# Minibinder mutants against an Ostreococcus thioesterase domain

The target is a thioesterase domain-containing protein from Ostreococcus.

Target sequence: MSHEHVVVVRFSETDGQGVVFNGSYPVYADCAFDAWLERAMGKDWAWTCGRSVAVAASSKWNFKKSAKFLDRVRIACRVPRWGTTSFDVEYVGTVDGGACFDGLVTYVSVDAETRRPTPVPRDLKEALSATRSKM

Starting binder: SELVVKIEYEVNGETRRIEMVEPDELLTFEEAREDLFLYIKRNKPKDYEKIMEEGGYSLEIERRPSN

Predicted structure:
């Protein structure tokens, strides 16, 4: 169960030689994850999960080949692990079928007000675990 | 809590590692990553150019409790 998102590299995301800044790749991954949540849960996804929010506790990245201005970066997302209050999101980024980057972000579900860990919302887990959910 | 930012890369077949530890109250993941790369740019400019142009590096950021 995965989601795929495409980002076209903009000039503002690159240096003077058209090479993507290192900080842009995690932003691309965030965009892919947000697009996945919107597709799976609708535009109100943050509010349908109640008072819980996902916050990053750690991230690990491998940057294999730099992307350049106008490259189409294809980002595949999946959730390889569901914990009680945490989950992992895996990202694989490719350009022209070649490896560009991969990442793994561990999120902790927390109460938005108290910031204490809470169980991962059932609706979130169901939405990101579904193979097909359109009816 | 504190942010630990680690990078690993190779130059001429030699593995290089840099670790920075920052108070989490002051910095986000993005800011901590930027500080690490600024350090590399200032202190290891040839490494910085190689990393930016070619990739071939790994990065890890973790929020740890302070003791």
């Amino acid at each position: 169960m995965s989601h795929e998102h495409v980002v076209v590299v903009r000039f503002s995301e690159t240096d003077g030689q058209g090479v993507v800044f290192n900080g842009s790749y995690p932003v691309y991954a965030d965009c892919a994850f947000d697009a996945w949540l919107e597709r799976a849960m609708g535009k109100d996804w943050a509010w349908t999960c109640g008072r819980s929010v996902a916050v990053a506790a750690s991230s690990k990245w491998n940057f294999k080949k730099s992307a350049k201005f106008l490259d189409r970066v294809r980002i595949a997302c999946r959730v390889p692990r569901w914990g009680t209050t945490s989950f992992d999101v895996e990202y694989v980024g490719t350009v022209d079928g070649g490896a560009c980057f991969d990442g793994l972000v561990t999120y902790v579900s927390v109460d938005a007000e108290t910031r204490r860990p809470t169980p991962v919302p059932r609706d979130l887990k169901e939405a990101l675990s579904a193979t097909r959910s359109k009816m | 809590s504190e942010l630990v930012v680690k990078i690993e890369y190779e130059v001429n077949g030699e593995t290089r590692r840099i670790e920075m530890v920052e108070p989490d109250e002051l910095l986000t993941f993005e800011e901590a990553r930027e500080d690490l790369f600024l350090y590399i740019k200032r202190n290891k400019p040839k490494d910085y150019e190689k990393i930016m142009e070619e990739g071939g590096y790994s990065l890890e950021i973790e929020r740890r409790p302070s003791n």

Every structure and effect described here is computed rather than measured.

## 1. E30Q

E30Q is predicted to leave binding about the same, so the starting design remains the baseline. Glu30, in the binder's first helix, has no lasting contact with the target, and the neutral Gln30 only grazes target Val27.

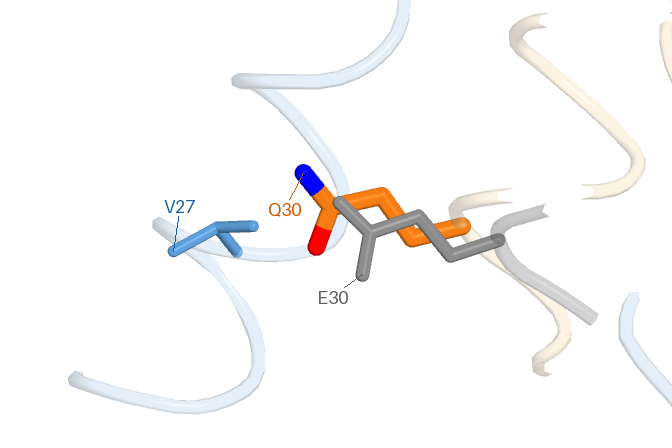
E30Q beside target Val27, with the old side chain in gray, the new one in orange and the target in blue. Only one of the repeated predictions is pictured each time, with dashes for its possible hydrogen bonds; the discussion ignores those that don't recur across predictions.

## 2. G56I

G56I is predicted to boost binding and becomes the baseline. Gly56, in the loop before the binder's third strand, makes a backbone hydrogen bond with target Phe63, whereas Ile56 rests against target Lys64. Binder Gly55 and Tyr57 now engage target Asn22, while binder Phe37 and Met52 leave it, and Met52 loses its hydrogen bond to target Ser66. The benefit may come from the added nonpolar surface or from this wider rearrangement.

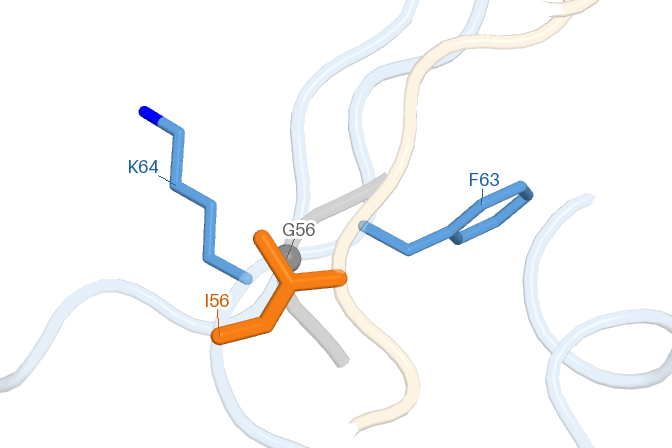
G56I with target Phe63 and Lys64.

## 3. S58P

S58P is predicted to diminish binding sharply and is dropped. Ser58, in the binder's third strand, lies against target Asn62, but the mutant cannot be placed reliably on the target. Proline restricts the backbone and probably distorts the strand between binder Tyr57 and Leu59, which pair with target Phe63 and Trp61.

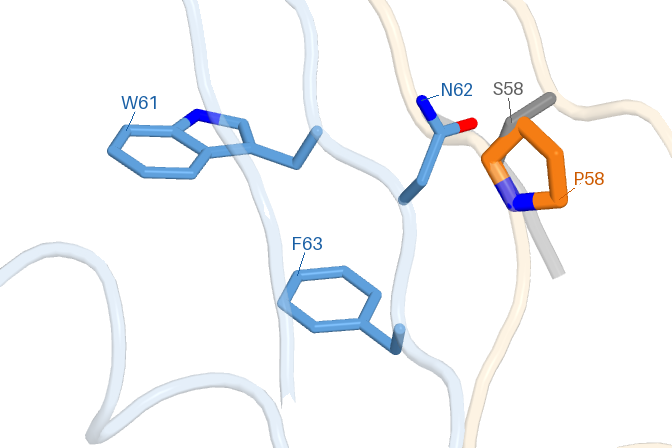
S58P laid onto the earlier design's pose, with target Trp61, Asn62 and Phe63.

## 4. F29L

With F29L, predicted binding is greatly diminished, and the baseline stands. Phe29 reaches from the binder's first helix to cover target Ala56, Ala57, Ser58 and Ser59. Leu29 only brushes Ala56 and Ser59 of that stretch. These small target side chains seem to leave room that a broad ring fills better than leucine.

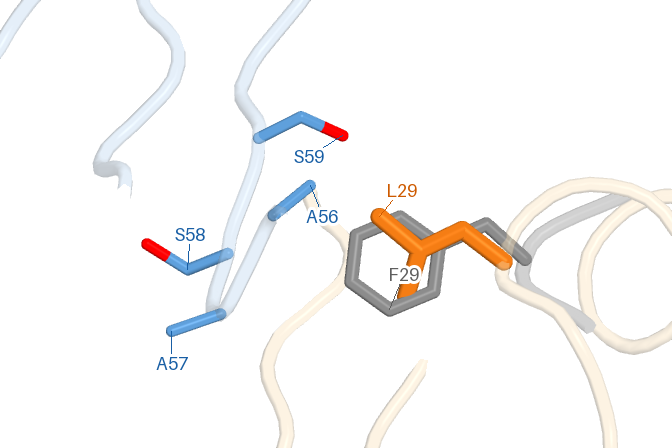
F29L with target Ala56, Ala57, Ser58 and Ser59.

## 5. E2Y+I61V

Together, E2Y+I61V are predicted to boost binding, and both are carried forward. Position 2, in the binder's first strand, makes no persistent target contact as either residue. In the third strand, Val61 keeps the backbone hydrogen bond that Ile61 makes with target Ser59. The contacts do not explain the gain, and this mutant alone cannot separate the swaps.

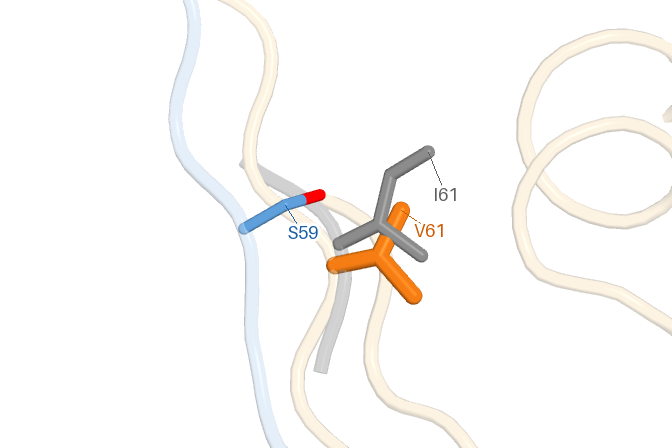
I61V with target Ser59.

## 6. F29L+L59F

F29L+L59F is predicted to diminish binding severely, so neither swap is kept. Of the four target residues under binder Phe29, Leu29 holds only Ala56. Binder Phe59 retains the backbone bond to target Trp61 but loses the contact Leu59 has with target Phe63. Since F29L is already very costly alone, the effect of L59F remains unclear.

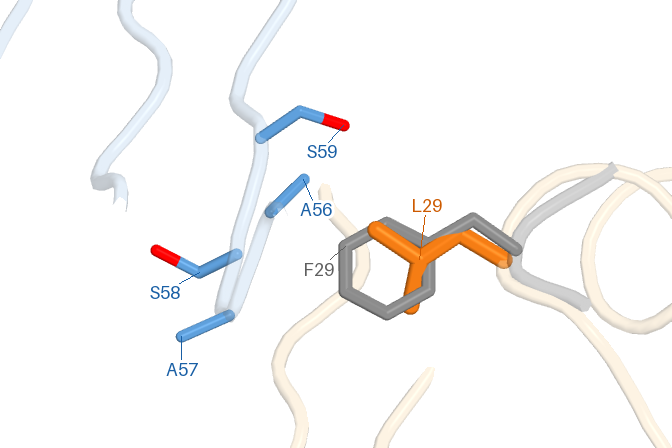
F29L with target Ala56, Ala57, Ser58 and Ser59.

## 7. L59I

A boost in binding is predicted for L59I, which becomes the baseline. Binder Ile59 keeps the backbone bond to target Trp61, although it gives up leucine's contact with target Phe63. The gain may instead reflect backbone preference, since isoleucine stays hydrophobic and its beta-branched side chain favors an extended strand.

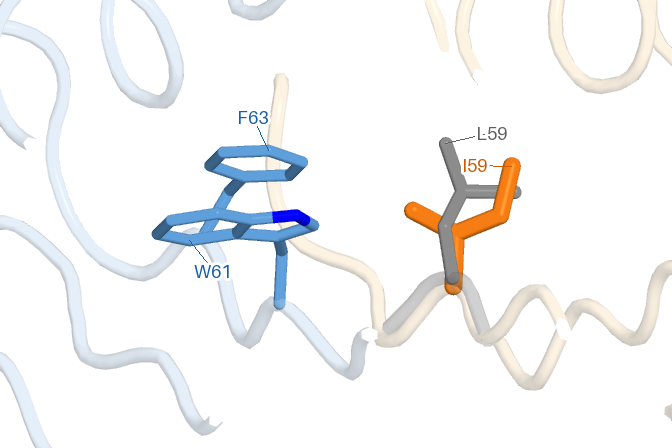
L59I with target Trp61 and Phe63.

## 8. E30Q

On this baseline, E30Q makes no appreciable difference to predicted binding and is not kept. Binder Gln30 skims target Gly23, where Glu30 has no regular partner. Binder Ile56 also loses touch with target Lys64, suggesting that this contact is not essential by itself.

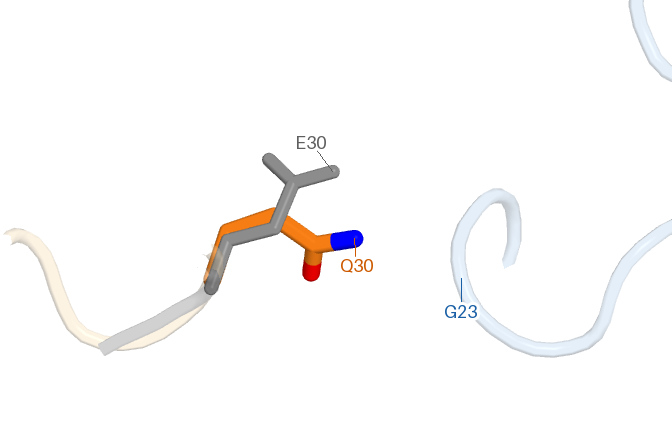
E30Q with target Gly23.

## 9. I59K

I59K is predicted to diminish binding drastically and is discarded. Binder Ile59 pairs with target Trp61, whereas the lysine mutant has no dependable modelled placement. A flexible, charged side chain probably suits this spot near the target's aromatic residues much less well than leucine or isoleucine.

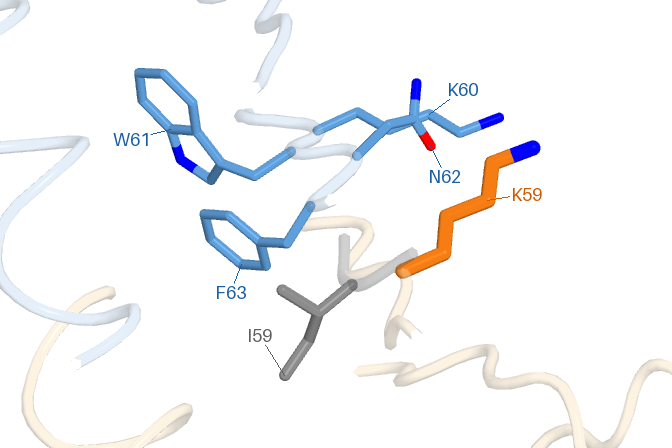
I59K laid onto the earlier design's pose, with target Lys60, Trp61, Asn62 and Phe63.

## 10. V61Q

Predicted binding is diminished by V61Q, so binder Val61 stays. Both residues make the backbone bond to target Ser59, leaving the loss unexplained by contacts. Glutamine is longer and more polar, and it may fit less well than compact valine.

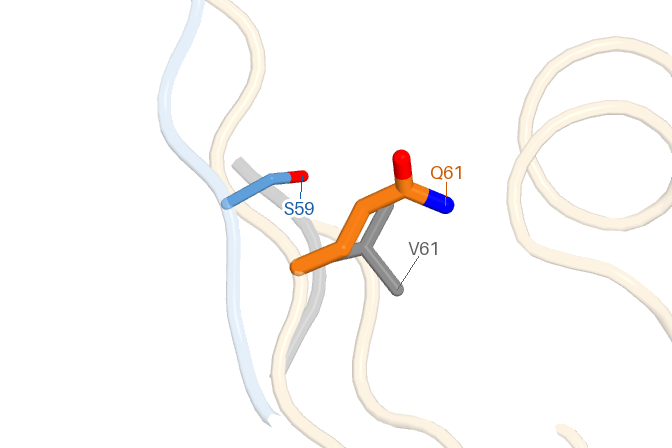
V61Q with target Ser59.

## 11. E22Y

E22Y is predicted to diminish binding and is set aside. Neither Glu22 nor Tyr22, in the binder's second strand, has a lasting target contact. Any cause is likely indirect, perhaps through the binder's own fold or charge.

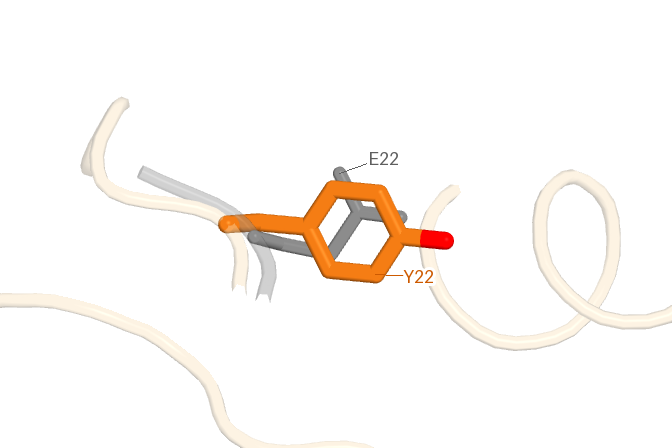
E22Y, with no target residue close enough to be drawn.

## 12. S58E+E60N

For S58E+E60N, the prediction is greatly diminished binding, and the baseline is unchanged. In the baseline, binder Ser58 hydrogen-bonds to target Asn62, and binder Glu60 lies against target Lys60. The mutant's position on the target is uncertain. It replaces a small hydrogen-bonding side chain and removes an acid beside a lysine, and either swap could be responsible.

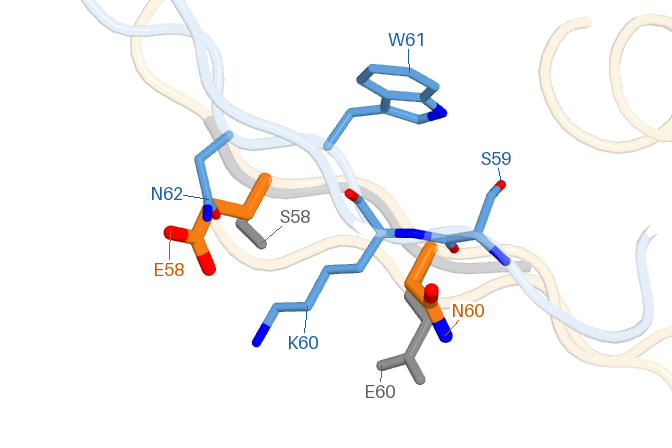
S58E+E60N laid onto the earlier design's pose, with target Ser59, Lys60, Trp61 and Asn62.

## 13. R33D+E60F

R33D+E60F is predicted to diminish binding steeply and is not adopted. Arg33, in the binder's first helix, lightly touches target Pro26, Ser59 and Trp61, and the shorter, acidic Asp33 loses these contacts. Binder Phe60 keeps the contact with target Lys60 and adds target Ser58, but cannot complement the lysine's charge. Both mutants that remove Glu60 fare poorly, which hints that the acid matters, though each carries a second swap.

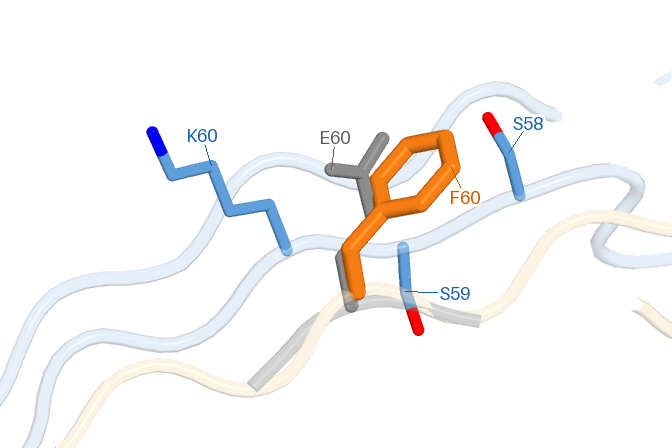
E60F with target Ser58, Lys60 and the intervening Ser59.

## 14. V61I

Restoring isoleucine with V61I is predicted to diminish binding, so valine is retained. The backbone bond to target Ser59 persists, and binder Ile59 even gains a contact with target Trp61. Isoleucine and glutamine are both larger than valine, so space at binder position 61 may be limited. This also suggests that I61V contributes to the gain in mutant 5.

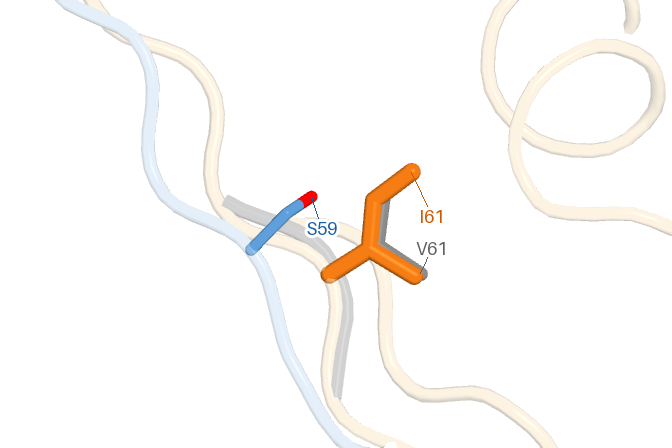
V61I with target Ser59.

## 15. F29I+V61A

A large drop in binding is predicted for F29I+V61A, and both swaps are dropped. Binder Ile29 contacts target Ala56, Ala57 and Ser58 but loses Ser59, while binder Ala61 keeps its backbone bond to that serine. Binder Arg33 gains a hydrogen bond to target Ser59, and binder Ile56 leaves target Lys64. Losing the ring is a plausible cause, given F29L, but alanine's weaker strand preference could also contribute.

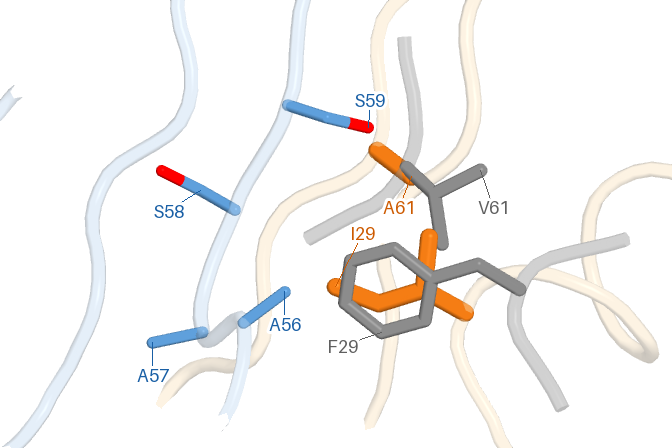
F29I+V61A with target Ala56, Ala57, Ser58 and Ser59.

## 16. P23K+E62T

P23K+E62T is predicted to boost binding and becomes the baseline. Binder loop position 23 has no sustained target contact as proline or lysine. In the binder's third strand, Thr62 sits against target Ser58 just as Glu62 does. Threonine's strand preference may help, but the contacts show no clear cause, and neither swap is tested alone.

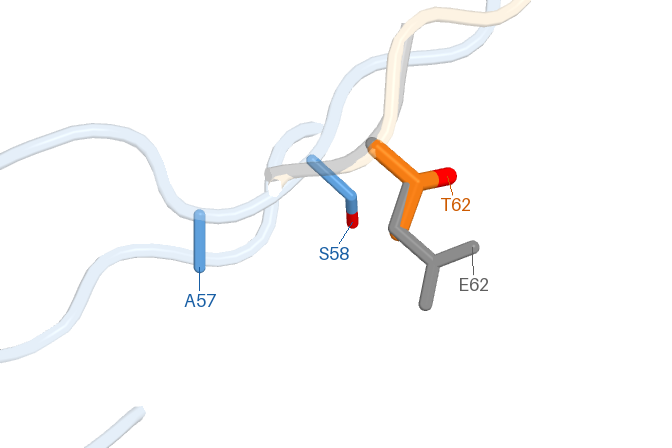
E62T with target Ala57 and Ser58.

## The final design

Mutant 16 is the best design overall, carrying E2Y+P23K+G56I+L59I+I61V+E62T. Its interface is modelled with confidence, and it is predicted to bind far better than the start.

Final binder: SYLVVKIEYEVNGETRRIEMVEKDELLTFEEAREDLFLYIKRNKPKDYEKIMEEGIYSIEVTRRPSN

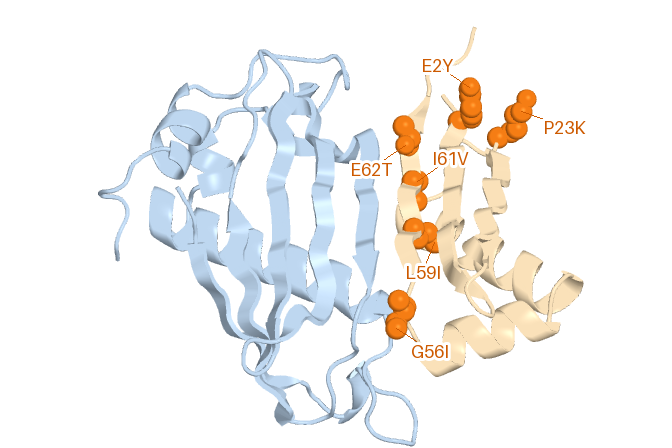
The whole final complex, with the target in pale blue, the binder in pale orange and side chains that differ from the start as orange spheres.

## What this target wants

The predictions favor a binder strand that pairs with the target strand from Ala57 to Phe63. Binder Tyr57, Ile59, Val61 and Arg63 make backbone hydrogen bonds to target Phe63, Trp61, Ser59 and Ala57, respectively. Position 59 does best with hydrophobic, beta-branched isoleucine, and position 61 with the smaller valine.

Between these, the favored design has a small polar Ser58 bonding to target Asn62, an acidic Glu60 beside target Lys60, and Thr62 against target Ser58, though the evidence for the last two comes from paired swaps. Beyond the strand, the predictions favor an aromatic binder Phe29 over target Ala56 to Ser59, and isoleucine rather than glycine at binder position 56, near target Lys64. Binder Gly55 and Tyr57 hold target Asn22.

In the binder, the predictions argue against proline at 58, lysine at 59, side chains larger than valine at 61, a smaller aliphatic residue at 29 and tyrosine at 22. Position 30 accepts glutamate and glutamine about equally.